# A nanobody against an Oceanobacillus SCP2 domain-containing protein

A tyrosine stands on a helix of the target, an SCP2 domain-containing protein from Oceanobacillus, offering both an aromatic face and a hydroxyl group. Beside it lies a methionine, with another helix and a pair of strands nearby. The binder is a nanobody of 113 residues. All structures and binding outcomes here are estimates from a prediction model, and none has been measured.

Target sequence: MGEIEKLVEELENQLKINPEIVNEIESVVKVSLKDTKEEYILFLKGKNPYVTQEKINNVDCLIQIDTKDFIKLANNKLNTTMAYMTGKLKVKGNIAIALKLQEILQKYNAY

Starting nanobody: DVQLQASGGGSVQAGGSLRLSCVASQNISNIYDLGWYRQVPGSQRERVALILVRKTHYAGSVEGRFTISRDNAKNSIYLQMNNLKPEDSAVYYCRAADWDDYWGQGTQVTVSS

Numbering runs sequentially along each chain, without an antibody numbering scheme. Every change is made to the nanobody and judged against the current lead, initially the starting design.

## Round 1: Asp98 to Glu

Swap Asp98 for Glu and the nanobody is predicted to be a much weaker binder. In CDR3, Asp98 makes a backbone-to-backbone hydrogen bond with target Gly93, whereas the variant cannot be placed reliably. Glutamate keeps both the charge and the backbone groups, so this contact does not explain the loss.

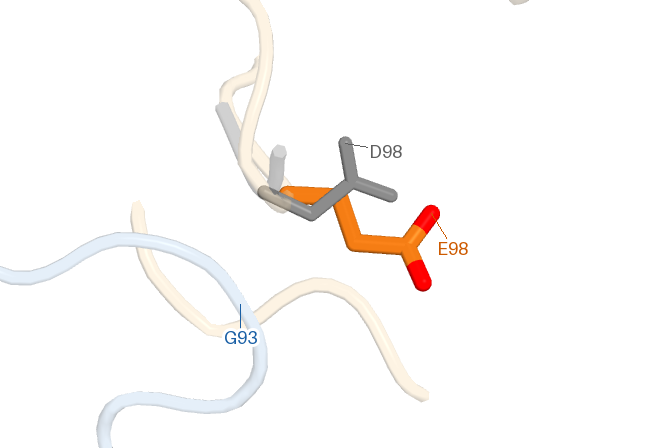
Asp98 to Glu, laid onto the earlier pose near target Gly93, with the old side chain gray, the new one orange and target residues blue. Throughout, dashed lines are the polar contacts of just the one model drawn; some don't hold up in repeat predictions, and the text doesn't count them.

## Round 2: Leu52 to Ile

With Leu52 changed to Ile, modelled binding holds steady. The CDR2 leucine rests against target Tyr84 and Ile95, while isoleucine meets Thr81, Tyr84 and Met85. One aliphatic contact apparently substitutes for another, and the lead keeps Leu52.

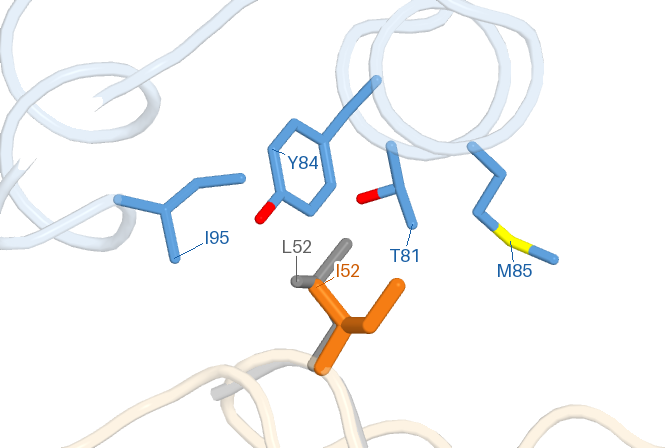
Leu52 to Ile, with target Thr81, Tyr84, Met85 and Ile95.

## Round 3: Asp33 to Phe, Leu52 to Ile

With Asp33 to Phe and Leu52 to Ile introduced, predicted affinity falls sharply. Asp33, in CDR1, touches and hydrogen-bonds to target Tyr84, but the variant has no dependable placement. Since Ile52 alone is neutral, suspicion falls on Phe33, whose rigid ring may be too bulky here.

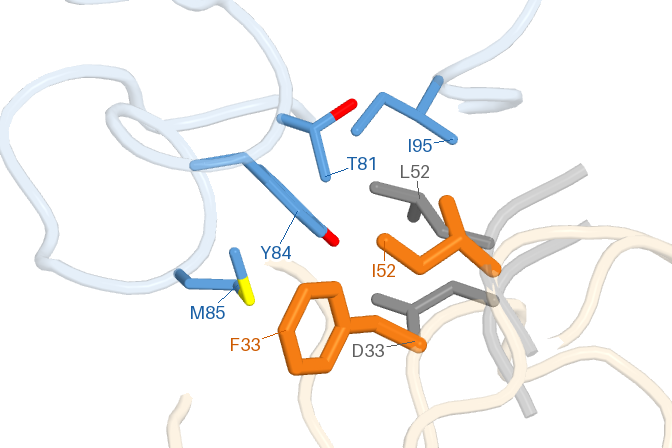
Asp33 to Phe and Leu52 to Ile, with target Thr81, Tyr84, Met85 and Ile95.

## Round 4: Tyr32 to Thr, His57 to Lys

The model suggests that Tyr32 to Thr with His57 to Lys severely hinders recognition. Tyr32 of CDR1 lies against target Asn94 and Ala96, and His57 of CDR2 against target Thr81 and Met85. The variant's position is uncertain. Threonine's shorter reach or a charge beside the methionine could be responsible.

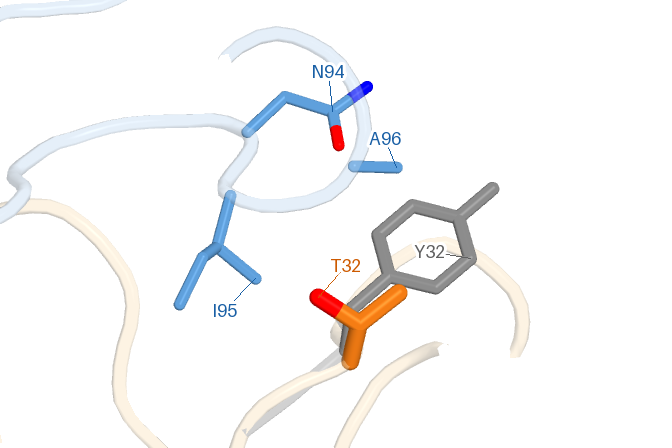
Tyr32 to Thr, laid onto the earlier pose near target Asn94, Ile95 and Ala96.

## Round 5: Tyr32 to Leu, Trp99 to Tyr

In the variant combining Tyr32 to Leu and Trp99 to Tyr, the predicted association is far weaker than in the current lead. Trp99 of CDR3 spreads across target Val59, Asp60, Cys61, Leu62, Lys92 and Gly93, and the variant yields no trustworthy complex. A smaller ring may cover that surface poorly, though Leu32, replacing the ring beside target Asn94 and Ala96, could also contribute.

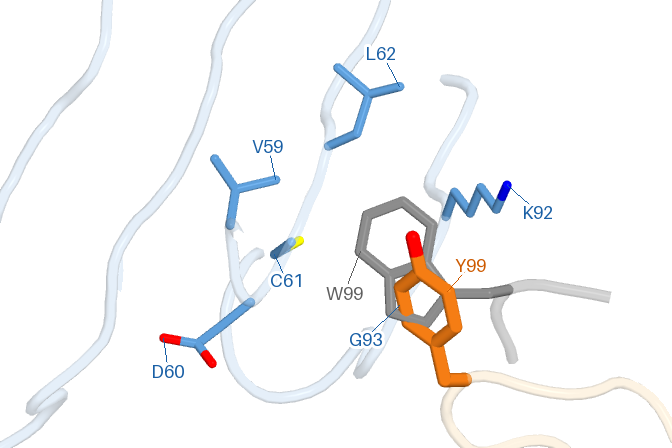
Trp99 to Tyr, with target Val59, Asp60, Cys61, Leu62, Lys92 and Gly93.

## Round 6: Val53 to Glu

Replace Val53 with Glu and the nanobody is expected to bind more weakly. This CDR2 valine nestles against target Ala96 and Leu99, and the model cannot settle the glutamate variant in place. Those nonpolar neighbours probably offer a carboxylate nothing in return for the water it must shed.

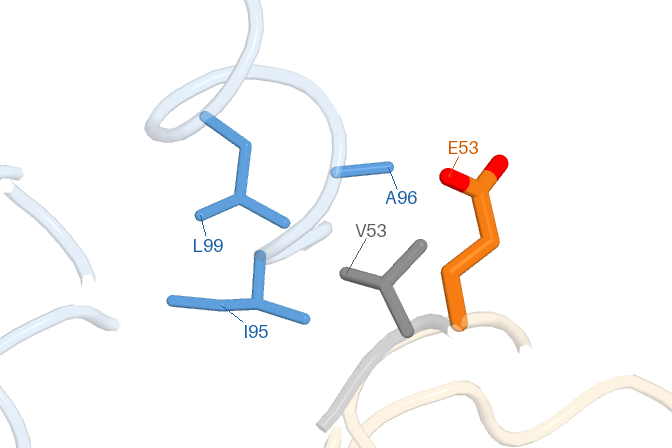
Val53 to Glu, with target Ile95, Ala96 and Leu99.

## Round 7: His57 to Glu

When His57 becomes Glu, modelled binding drops steeply. The histidine's contacts with target Thr81 and Met85 give way to an uncertain arrangement. Together with the lysine variant of round 4, this hints that a full charge is unwelcome here, although only glutamate is tested alone.

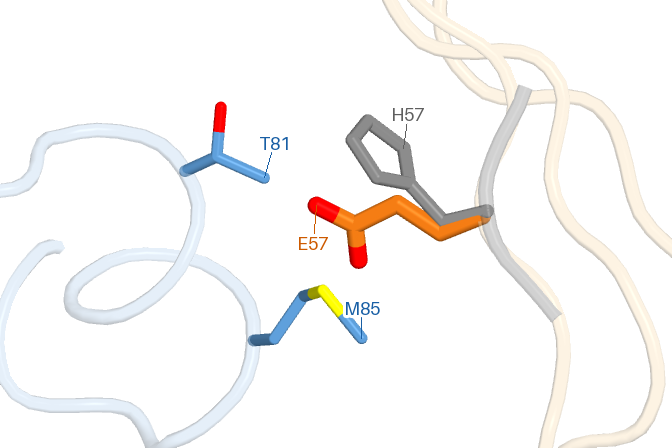
His57 to Glu, laid onto the earlier pose near target Thr81 and Met85.

## Round 8: Leu52 to His

Introducing His in place of Leu52 greatly lowers predicted affinity. Leucine contacts target Tyr84 and Ile95, while histidine leaves the binding geometry unresolved. A flat, polar ring seems a poor match for a spot that accepts either leucine or isoleucine.

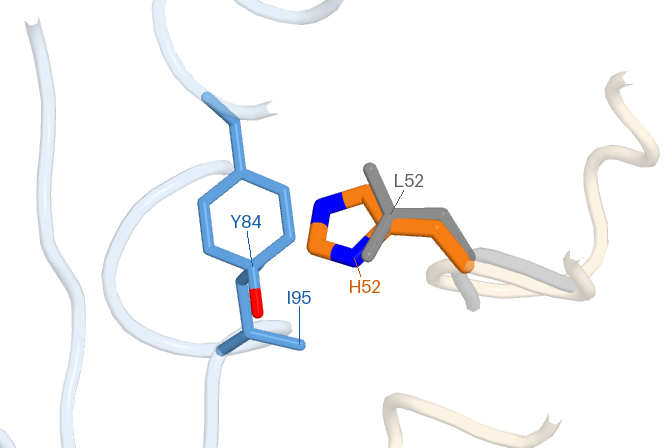
Leu52 to His, laid onto the earlier pose near target Tyr84 and Ile95.

## Round 9: Leu52 to Ala, Val53 to Thr

According to the model, Leu52 to Ala with Val53 to Thr strongly impairs recognition. The original pair covers target Tyr84, Ile95, Ala96 and Leu99, and no reliable complex emerges without it. Alanine removes nonpolar bulk and threonine adds a hydroxyl, so either could weaken this hydrophobic contact.

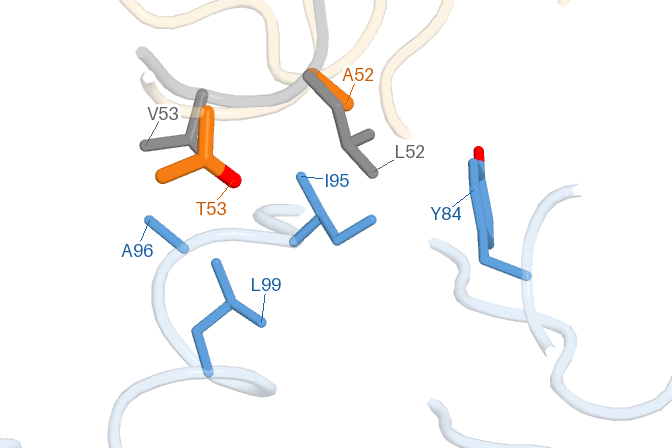
Leu52 to Ala and Val53 to Thr, laid onto the earlier pose near target Tyr84, Ile95, Ala96 and Leu99.

## Round 10: Asp33 to Leu, Asp98 to Gly

With Asp33 to Leu and Asp98 to Gly, the computed association is stronger than in the current lead. The nanobody shifts on the target. Position 33 trades its hydrogen bond to target Tyr84 for a nonpolar contact with Met85. Position 98 loses its bond to target Gly93 and only grazes Lys90 and Val91.

Nanobody Tyr32 leaves target Asn94, meets Tyr84 and Val91, and hydrogen-bonds to the Val91 backbone. Nanobody Val53 and His57 lose touch with target Ala96 and Thr81, respectively. Leucine's fit against methionine and glycine's flexibility may both help, but their effects cannot be separated. Both changes enter the lead.

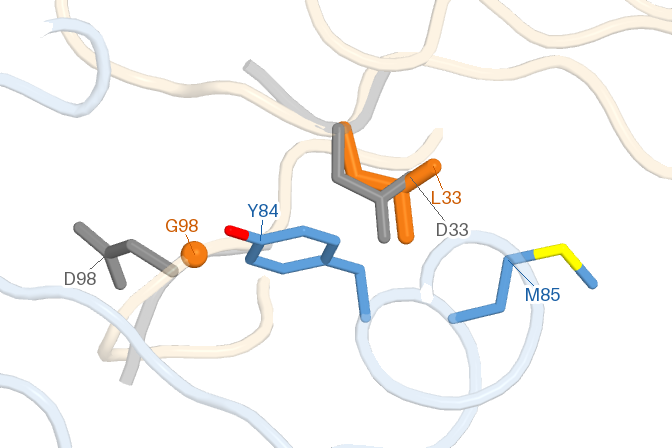
Asp33 to Leu and Asp98 to Gly, with the old binder laid onto the new pose near target Tyr84 and Met85.

## Round 11: Tyr32 to Gln

Put Gln in place of Tyr32 and the nanobody is predicted to bind about as well as the current lead. Tyrosine leans on target Tyr84, Val91 and Ile95 and bonds to the Val91 backbone. Glutamine instead hydrogen-bonds to the backbone of Tyr84, Leu89 and Val91.

Nanobody Asn30 also reaches target Gly93 and bonds to the Ile95 backbone, while nanobody Val53 meets target Tyr84. These gains seem only to offset the lost ring, and the lead keeps Tyr32.

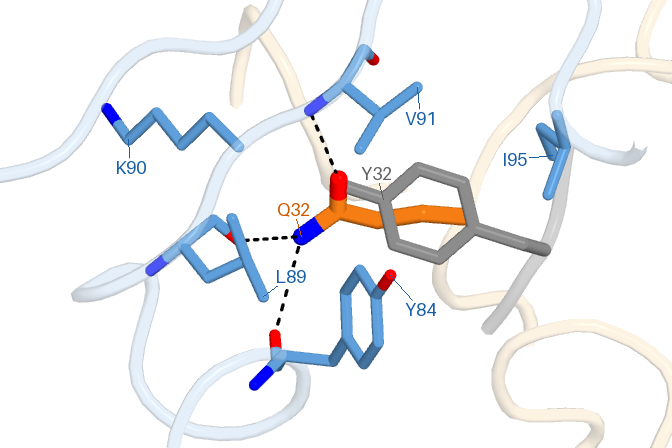
Tyr32 to Gln, with target Tyr84, Leu89, Lys90, Val91 and Ile95.

## Round 12: Leu33 to Trp, Arg95 to Ile

On changing Leu33 to Trp and Arg95 to Ile, modelled binding drops a long way. Leu33 sits against target Met85, which Arg95 of CDR3 only brushes, and the variant cannot be positioned with confidence. As with phenylalanine in round 3, a large ring at 33 may crowd the site, but the loss of arginine could matter too.

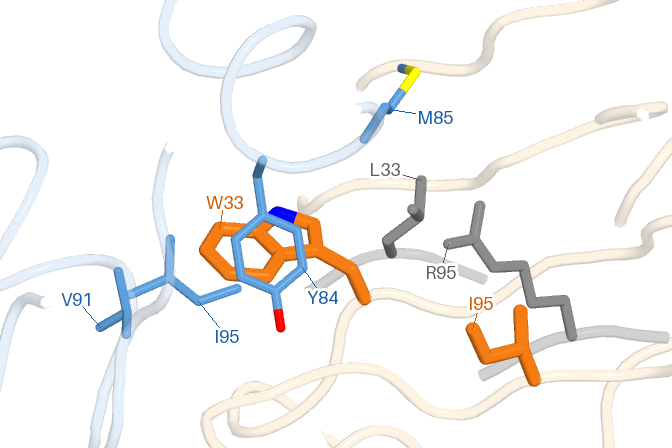
Leu33 to Trp and Arg95 to Ile, with target Tyr84, Met85, Val91 and Ile95.

## Round 13: Tyr32 to Gln, Leu52 to Val

With Tyr32 to Gln and Leu52 to Val introduced, predicted affinity rises. Gln32 again replaces the ring's contacts with hydrogen bonds to the backbone of target Tyr84, Leu89 and Val91, and now also rests against Tyr84. Val52 keeps leucine's contacts with target Thr81 and Tyr84. Nanobody Asn30 gains target Gly93 and Asn94 as neighbours and bonds to the Ile95 backbone.

Because Gln32 alone is neutral, valine appears to tip the balance, perhaps by letting CDR1 seat more closely. Whether it would help without glutamine is untested. Both changes are carried forward.

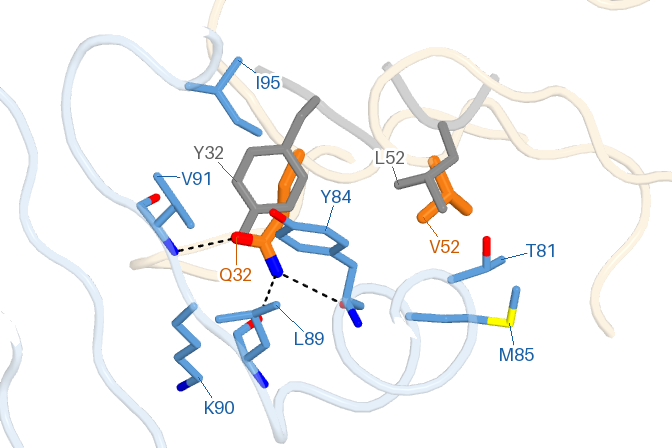
Tyr32 to Gln and Leu52 to Val, with target Thr81, Tyr84, Met85, Leu89, Lys90, Val91 and Ile95.

## Round 14: His57 to Leu

The model indicates that His57 to Leu enhances recognition. Histidine touches target Thr81 in the current lead, whereas leucine merely skims Thr81 and Met85, so the contacts do not account for the gain. A nonpolar side chain may simply suit this edge, consistent with the poor showing of the charged variants. Leu57 joins the lead.

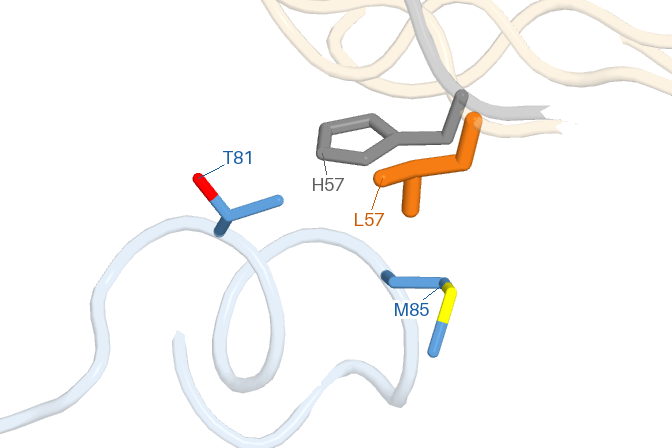
His57 to Leu, with target Thr81 and Met85.

## Round 15: Gln32 to Tyr, Val52 to Leu

In the variant with Gln32 to Tyr and Val52 to Leu, the modelled association is much weaker than in the current lead. Tyrosine regains its contacts with target Val91 and Ile95 but, of glutamine's backbone bonds, keeps only that to Val91. Leu52 meets target Thr81, Tyr84 and Met85, just as valine does.

Nanobody Asn30 loses its contact with target Asn94 and its bond to the Ile95 backbone. A new hydrogen bond from nanobody Lys55 to target Thr81 evidently cannot compensate. This reversal of round 13 supports the value of Gln32 and Val52 as a pair.

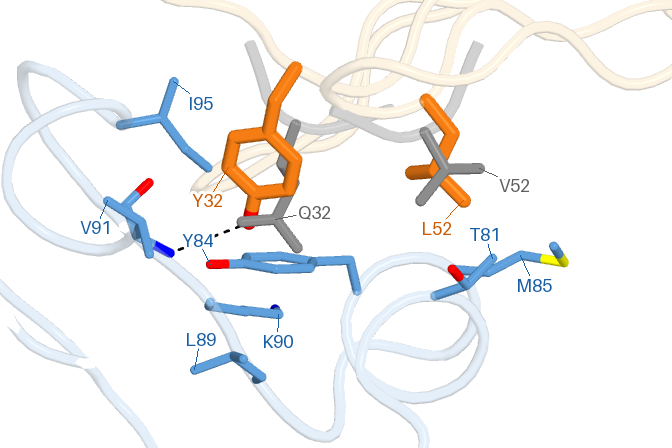
Gln32 to Tyr and Val52 to Leu, with target Thr81, Tyr84, Met85, Leu89, Lys90, Val91 and Ile95.

## Round 16: Gln32 to Asp, Val52 to Leu

Exchange Gln32 for Asp and Val52 for Leu, and the nanobody is expected to be a far weaker binder. Glutamine's bonds to the backbone of target Tyr84, Leu89 and Val91 give way to an undetermined pose. Aspartate is shorter and cannot donate hydrogen bonds to backbone carbonyls, which may explain the loss, though Leu52 may share the blame.

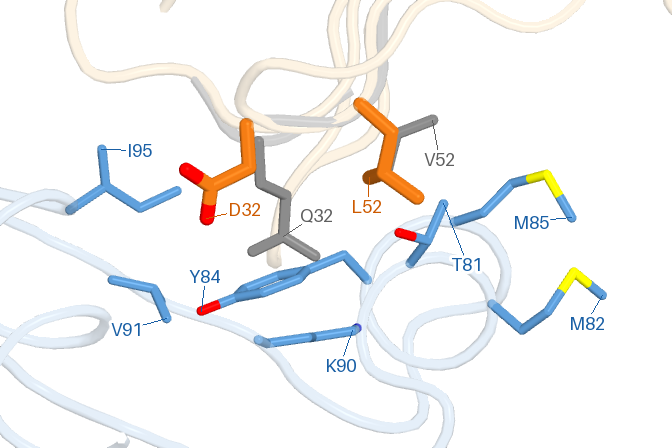
Gln32 to Asp and Val52 to Leu, laid onto the earlier pose near target Thr81, Met82, Tyr84, Met85, Lys90, Val91 and Ile95.

## Round 17: Val52 to Ala

With Val52 trimmed to Ala, modelled binding declines. Valine fits against target Thr81, Tyr84 and Met85, but alanine makes only glancing contact with Thr81. A methyl group seems too small to fill the space, and Val52 stays.

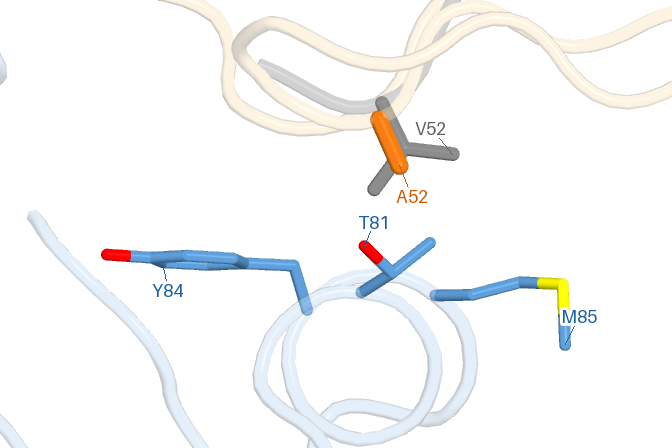
Val52 to Ala, with target Thr81, Tyr84 and Met85.

## Round 18: Arg54 to Trp

When Arg54 is replaced by Trp, predicted affinity is essentially unchanged. Either side chain at this CDR2 position lies against target Leu99, and nanobody Asn30 adds a contact with target Ile95. The position seems to need little beyond some carbon surface, and the lead keeps Arg54.

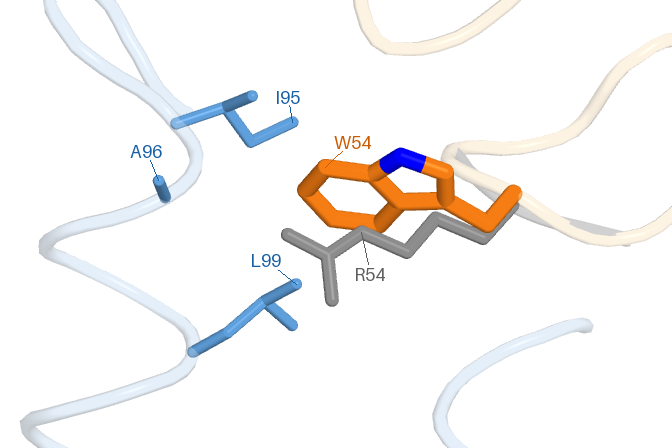
Arg54 to Trp, with target Ile95, Ala96 and Leu99.

## What this target favors

The best design is the lead from round 14, carrying Gln32, Leu33, Val52, Leu57 and Gly98. Its interface is modelled with confidence, and it is predicted to bind far better than the starting nanobody.

Final nanobody: DVQLQASGGGSVQAGGSLRLSCVASQNISNIQLLGWYRQVPGSQRERVALIVVRKTLYAGSVEGRFTISRDNAKNSIYLQMNNLKPEDSAVYYCRAAGWDDYWGQGTQVTVSS

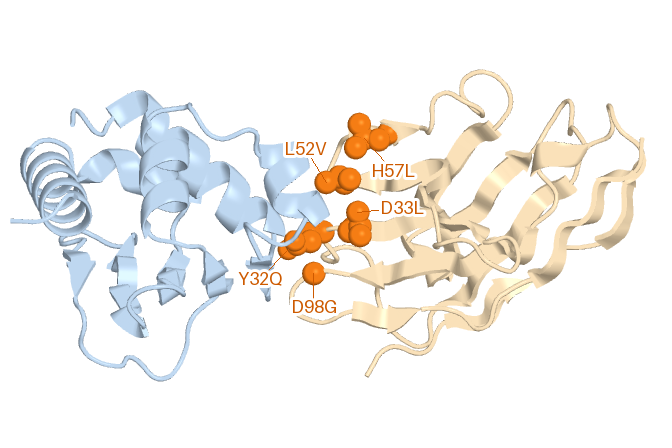
The final complex, with the target pale blue, the binder pale orange and side chains that differ from the start as orange spheres.

The predictions favor moderately sized aliphatic side chains around target Tyr84 and Met85. Nanobody Leu33 joins Arg47 and Leu50 against Met85, Val52 fits against Thr81, Tyr84 and Met85, and Val53 covers Tyr84, Ile95 and Leu99. Leucine is preferred at the peripheral position 57, while position 54 accepts arginine or tryptophan.

The favored hydrogen bonds go to the target's backbone, from nanobody Gln32 to Tyr84, Leu89 and Val91 and from Asn30 to Ile95. Glutamine's predicted advantage appears only alongside Val52. In CDR3, Trp99 spans target Leu62, Gln64, Lys90, Val91 and Lys92, next to the flexible Gly98, though neither is isolated by a single change.

The predictions disfavor glutamate at nanobody positions 53, 57 and 98, and histidine or alanine at 52. With less certainty, because the changes come in pairs, they also argue against large rings at 33, aspartate at 32, lysine at 57 and a smaller ring at 99.